A tyrosine, set in a loop just ahead of a glycine and a proline, marked the site studied on the DUF952 domain-containing protein from the Microgenomates group. The binder was a nanobody (VHH).

Target sequence: MKVFHLVRKDDWEKRKDLEYYAPPSLEREGFIHCSTVGQVLATASRRFSGVTDLLILIVNSDKVPTEIVYEDLRGTGEKHPHIYGPLSREAIEKVIAFLCDKDGEFTSLPIELDKYD

Starting nanobody: QVQLQESGGGLVQAGDSLRLSCAASGRTLGIFIMGWFRQAPGKEREFVAGISFFLGSTHYADFVKGRFTISRDNVKNTVYLQMNSLKPEDTAVYYCAAGRSLTVVTSEEDYQYWGQGTQVTVSS

A model of the two together, with the target as the first chain:
Amino acid sequence: MKVFHLVRKDDWEKRKDLEYYAPPSLEREGFIHCSTVGQVLATASRRFSGVTDLLILIVNSDKVPTEIVYEDLRGTGEKHPHIYGPLSREAIEKVIAFLCDKDGEFTSLPIELDKYD
Amino acid sequence: QVQLQESGGGLVQAGDSLRLSCAASGRTLGIFIMGWFRQAPGKEREFVAGISFFLGSTHYADFVKGRFTISRDNVKNTVYLQMNSLKPEDTAVYYCAAGRSLTVVTSEEDYQYWGQGTQVTVSS
Repeated sequence: MKVFHLVRKDDWEKRKDLEYYAPPSLEREGFIHCSTVGQVLATASRRFSGVTDLLILIVNSDKVPTEIVYEDLRGTGEKHPHIYGPLSREAIEKVIAFLCDKDGEFTSLPIELDKYD
Repeated sequence: QVQLQESGGGLVQAGDSLRLSCAASGRTLGIFIMGWFRQAPGKEREFVAGISFFLGSTHYADFVKGRFTISRDNVKNTVYLQMNSLKPEDTAVYYCAAGRSLTVVTSEEDYQYWGQGTQVTVSS
């Protein structure tokens, strides 16, 4: 099963050579923010509107040794996968670009996600 | 939403040993380190020892000099401080702390949750 993590290229580049991937949310909130494939567009539009260097990390949940909890901590009415620990490099199956349009909107998924759906 | 409960403090004589325990309860999923700080009367609170749950690594303040050992048992989110060869200078309130850092950090502002403290008194 796959979950999807959105990150800016610069933030990923700072961390890609480390033994484990640990974004700032891990220290700030205790978990890594993720999406199901069906949540990726809405999450990108809500949290990353206008970001031109967005990446999608495709995470293999079977290779994540810590808990993944689907929860709605903000009360939005929708549960999102949260990973309660850092990611090993083997858990990160692929890193793909996620481009917005000229208005900064995310309107369609990268075609690479069709084979993971 | 995390509660930390210290136990095992008390009055002992110089040269004695004492074992402190700290149990974390509540929403503990995002806790990756636990550690011990101490505060002697009239002094600032200082780092004693810490352990990383993910890396298994430990770190000790220089004044420990091999006398104290931090450990984690098979019960997750519970740590111990084994204190050997105690000196009167070790007299303090000992606080358990928990945080979200993946590596052991020594500044108290990097720990998000704190226990109420347990008194350790070492008489000469």

All structures and binding effects described here were predicted by computation, not measured in experiments. Each variant was made from the best design so far, called the template, and compared with it. Residues are numbered sequentially along each chain, not by an antibody scheme.

## Variant 1: S101K

The binder's S101, in CDR3, had no assignable partner, because the starting nanobody could not be placed reliably on the target. With lysine there, predicted binding was greatly improved. K101 lay against target E27, in a helix, and formed a salt bridge with it. A long, positive side chain probably supplied an anchor that serine could not. This variant became the template.

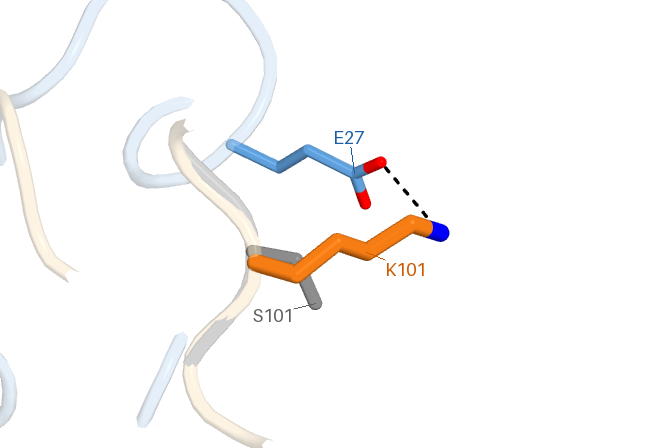
S101K beside target E27, with the old side chain in gray, the new one in orange and the target in blue. Throughout, dashed lines are the polar contacts of just the one model drawn; the text counts only contacts that most of the models share.

## Variant 2: G30S/L102A

The binder's G30, in CDR1, only grazed target G30 and Y84, while L102, in CDR3, rested on target L26 and P86. The pair was predicted to bind much more weakly. S30 made a hydrogen bond to the backbone of target G30, but A102 kept only P86. Elsewhere, binder F54 gained target P65 and binder R100 lost target E29. Shortening the leucine may have cost hydrophobic packing, though the two mutations were not separated.

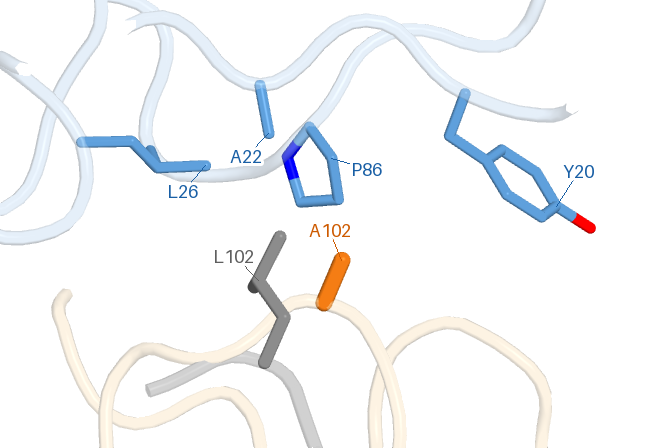
L102A with target Y20, A22, L26 and P86.

## Variant 3: R100S/L102V

In CDR3, R100 lay along target E27 and E29, and L102 met target L26 and P86. Predicted binding was sharply reduced, and the nanobody no longer had a dependable placement. Removing a positive charge beside the glutamates, shortening the leucine, or both could have been responsible.

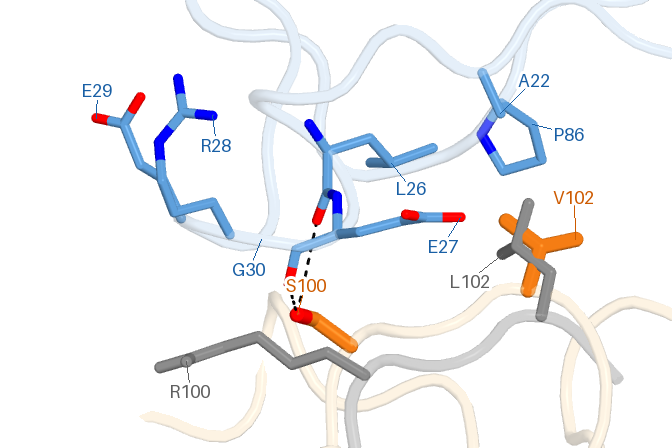
R100S/L102V with target L26, E27, E29 and P86.

## Variant 4: R27V/F32H

In CDR1, R27 formed a salt bridge with target E71 and a hydrogen bond with target Y84, while F32 covered target L26, G30, Y84 and G85. Replacing both was expected to hurt badly. V27 made no lasting contact. H32 kept L26 and G30, hydrogen bonding to the latter's backbone, but lost Y84 and G85. CDR3 also shifted: L102 traded target P86 for packing and a backbone hydrogen bond with target E27, against which K101 no longer packed. The new polar contacts apparently could not repay the losses around Y84.

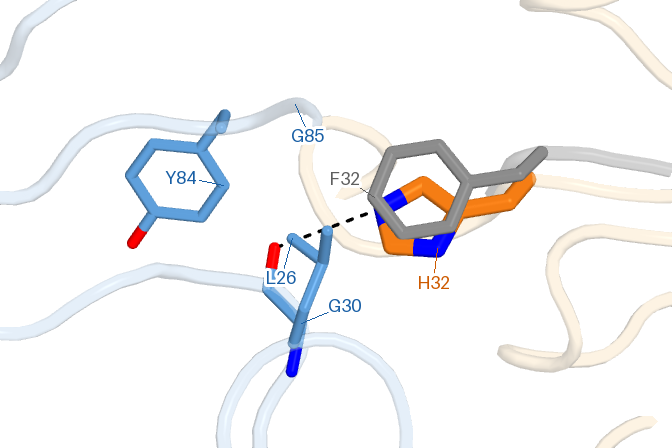
F32H with target L26, G30, Y84 and G85.

## Variant 5: R27K

This mutation kept the positive charge of binder R27, the partner of target E71 and Y84. The variant was predicted to bind more weakly. K27 touched Y84 and still hydrogen bonded to it, but the salt bridge was gone. Charge alone seemed insufficient, perhaps because arginine's broad guanidinium group can span neighboring partners more easily than lysine's amine.

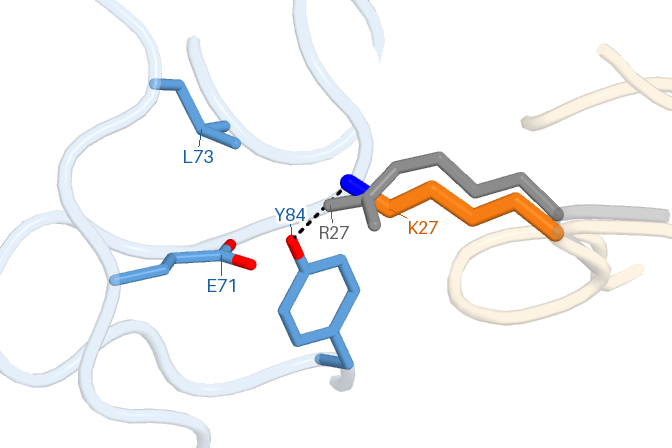
R27K with target E71, L73 and Y84.

## Variant 6: F32E/K101R

Binder F32 sat against target L26, G30, Y84 and G85, and binder K101 paired with target E27. Predicted binding fell steeply, leaving no trustworthy arrangement of the complex. Arginine preserved the charge at 101, so a carboxylate on a largely nonpolar patch was the likelier cause, although neither mutation was tested alone.

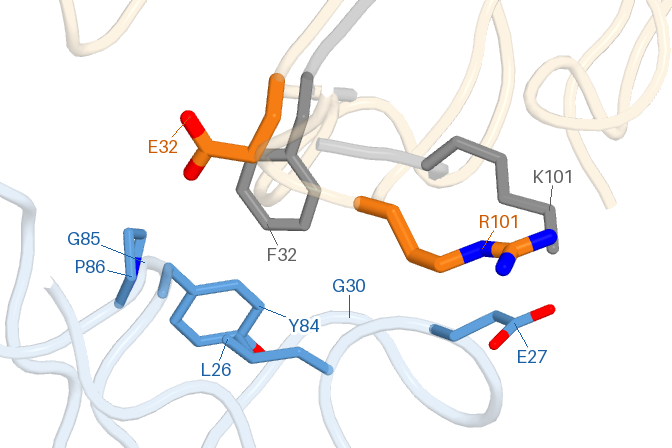
F32E/K101R with target L26, E27, G30 and Y84.

## Variant 7: L55F

The binder's L55, in CDR2, leaned on target Y20. With phenylalanine in its place, the nanobody was predicted to bind more tightly. F55 had the same partner, so the gain plausibly came from an aromatic ring fitting the tyrosine better than a branched side chain did. L55F joined S101K in the template.

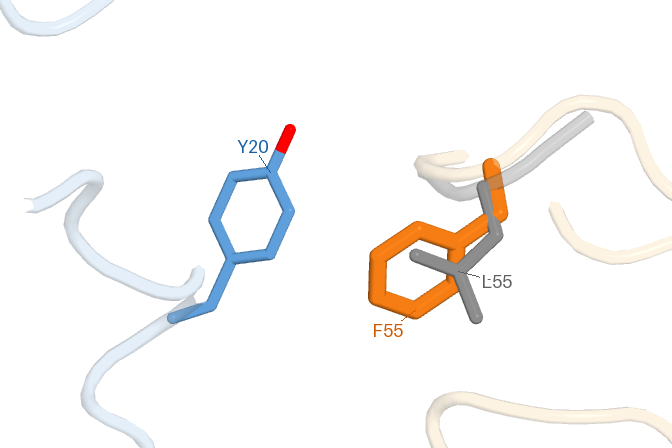
L55F with target Y20.

## Variant 8: F54G/F55N

In CDR2, F54 contacted target T66 and P86, and F55 contacted target Y20. Exchanging both rings greatly reduced predicted binding, and no reliable binding position emerged. Glycine has no side chain and asparagine is small and polar, so the loop probably lost much of its hydrophobic contact surface.

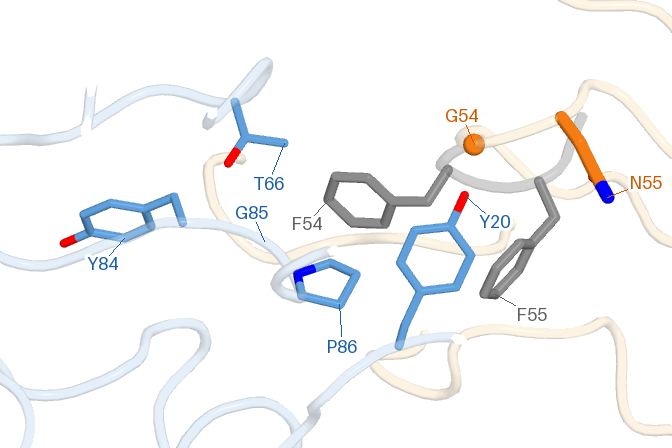
F54G/F55N with target Y20, T66 and P86.

## Variant 9: F54P/R100L

Binder F54 rested on target T66 and P86. Binder R100 touched target E27 and E29 and hydrogen bonded to the backbone of target R28. Together, the mutations were expected to hurt. P54 retained only P86, and L100 only E27. Binder F55 picked up P86, and L102 gained packing and a backbone hydrogen bond with E27, while K101 stopped packing there. These adjustments seemingly fell short of replacing the reach of the larger side chains.

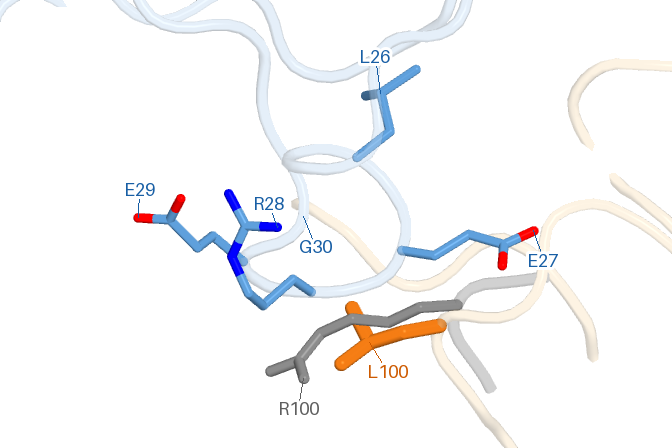
R100L with target E27, R28 and E29.

## Variant 10: L29A

The binder's L29, in CDR1, spanned target E67 and Y84. Predicted binding was reduced by the change to alanine. A29 still met Y84 but no longer reached E67, suggesting that leucine's extra length provided useful packing.

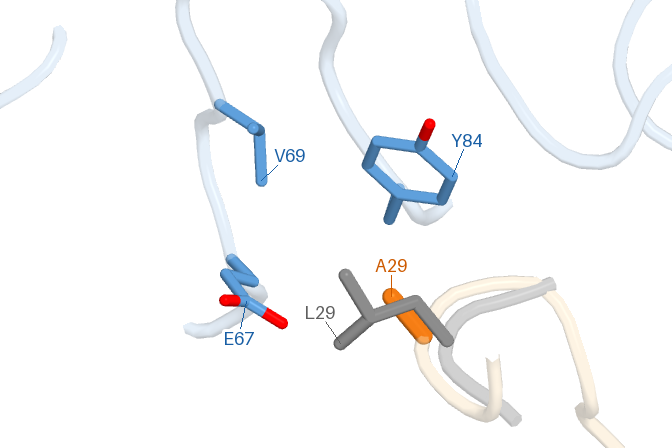
L29A with target E67, V69 and Y84.

## Variant 11: F55Y/E109S

Binder F55 lay against target Y20, whereas E109, in CDR3, had no persistent partner on the target. This variant was predicted to bind more weakly. Y55 stayed on Y20 and S109 remained unengaged, so the contacts did not explain the result. Either the added hydroxyl or an indirect effect on CDR3 might have contributed.

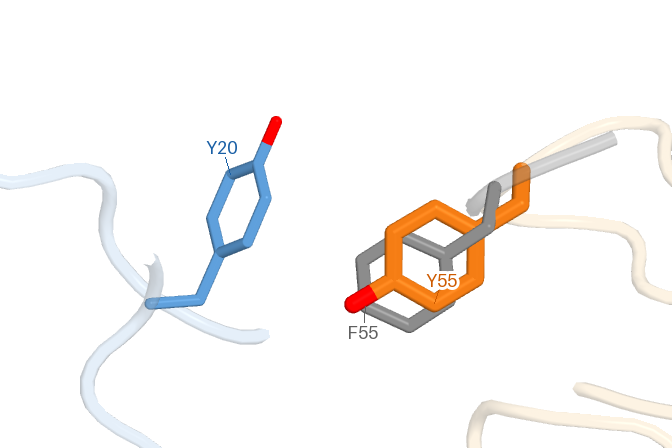
F55Y with target Y20.

## Variant 12: F54V/K101L

Binder F54 touched target T66 and P86, and binder K101 held the salt bridge to target E27. The combination was expected to hurt severely, and the complex could not be modelled with confidence. Leucine cannot form that salt bridge, and the result echoed the starting design, which also lacked a charge at 101. Losing the ring at 54 may have added to the damage.

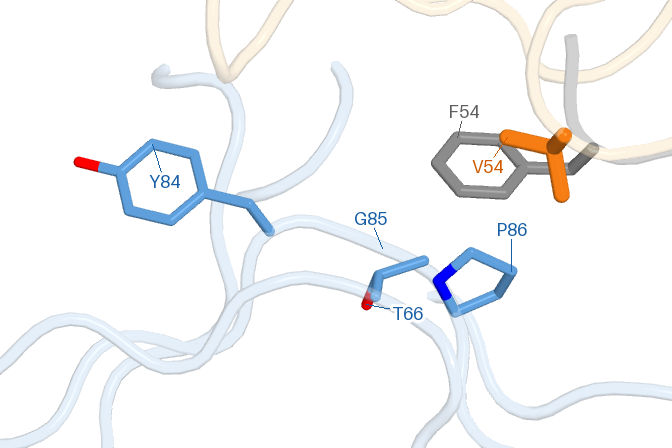
F54V with target T66, Y84, G85 and P86.

## Variant 13: R100Y

The binder's R100 ran beside target E27 and E29, with a hydrogen bond to the backbone of target R28. Tyrosine reduced predicted binding. Y100 spread across target E27, R28, E29 and G30, but without the hydrogen bond or the charge. Meanwhile binder F32 lost target L26 and G30, and binder F54 lost target T66. The rigid ring may have gained local contact at the expense of the other loops' fit.

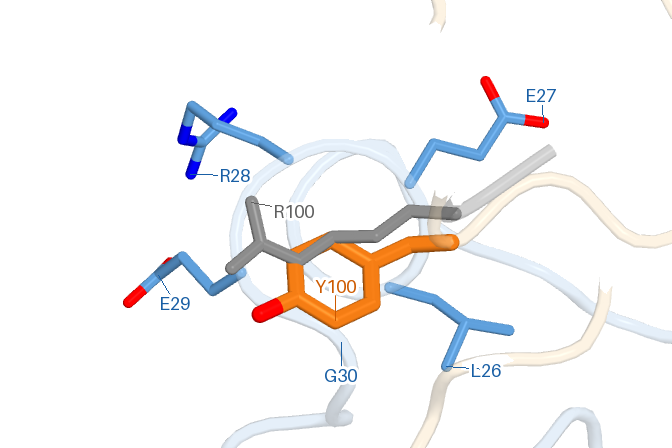
R100Y with target E27, R28, E29 and G30.

## Variant 14: G30T/Q112L

Binder G30 made only glancing contact with target G30 and Y84, and Q112, in CDR3, had no stable contact with the target. Predicted binding was improved. T30 settled against both target residues, while L112 remained without a partner. Binder R100 gained target G30 and gave up its hydrogen bond to the backbone of target R28. Threonine may have filled a small gap, but an indirect contribution from L112 could not be excluded. Both mutations entered the template.

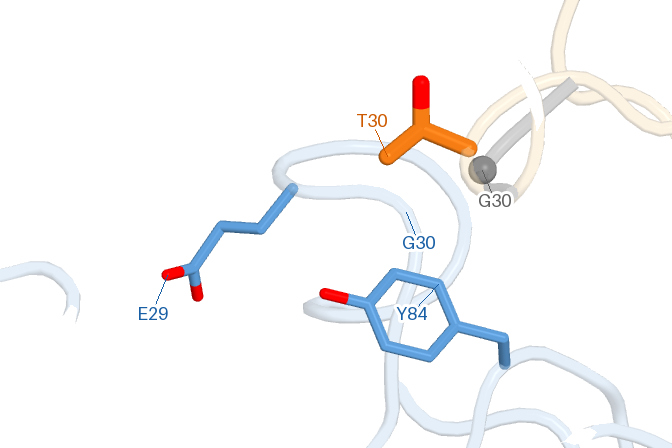
G30T with target E29, G30 and Y84.

## Variant 15: R100L

In the updated template, binder R100 contacted target E27, E29 and G30. The leucine variant was predicted to bind far more weakly. L100 reached only E27, and binder K101 lost its packing on that glutamate, although binder R27 gained packing on target Y84. Together with the earlier replacements at 100, this suggested that the acidic helix suited a long, flexible, positive side chain.

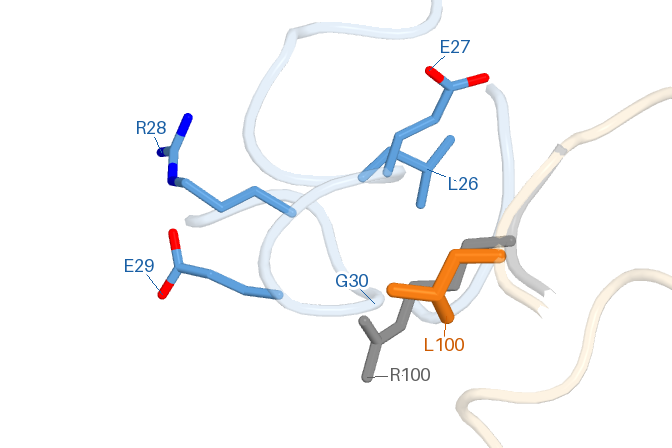
R100L with target L26, E27, E29 and G30.

## The best design

The best design was variant 14, which carried G30T/L55F/S101K/Q112L and was predicted to bind far more tightly than the starting nanobody.

Final sequence: QVQLQESGGGLVQAGDSLRLSCAASGRTLTIFIMGWFRQAPGKEREFVAGISFFFGSTHYADFVKGRFTISRDNVKNTVYLQMNSLKPEDTAVYYCAAGRKLTVVTSEEDYLYWGQGTQVTVSS

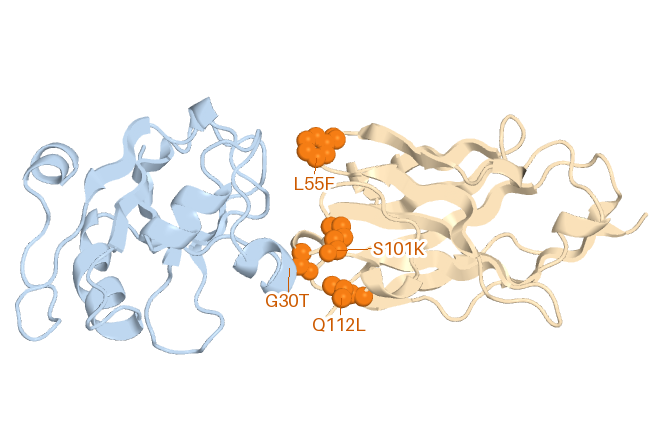
The whole final complex, with the target in pale blue, the binder in pale orange and the side chains of G30T/L55F/S101K/Q112L as orange spheres.

## What the target wanted

At the target's acidic helix, the predictions favored long, positive side chains in CDR3: K101 for the salt bridge to target E27, and R100 along target E27, E29 and G30. Leucine and tyrosine were each poorer than arginine at 100.

Around target Y84, they favored a closely fitted CDR1. Arginine was preferred to lysine at 27, and in the final model it hydrogen bonded to Y84 and touched target L73, though the earlier salt bridge to E71 was not evident. Leucine was preferred to alanine at 29. Threonine at 30 and phenylalanine at 32 completed this patch, with support only from paired mutations.

Across target Y20, T66 and P86, they favored sizeable hydrophobic residues: binder F54, F55 and L102. Only the preference for phenylalanine over leucine at 55 was isolated.

The predictions argued against removing the positive charges at 100 and 101, shrinking the hydrophobic side chains, or replacing the interface phenylalanines with polar residues. An extra hydrogen bond or wider local contact was not enough in variants that gave up established packing elsewhere.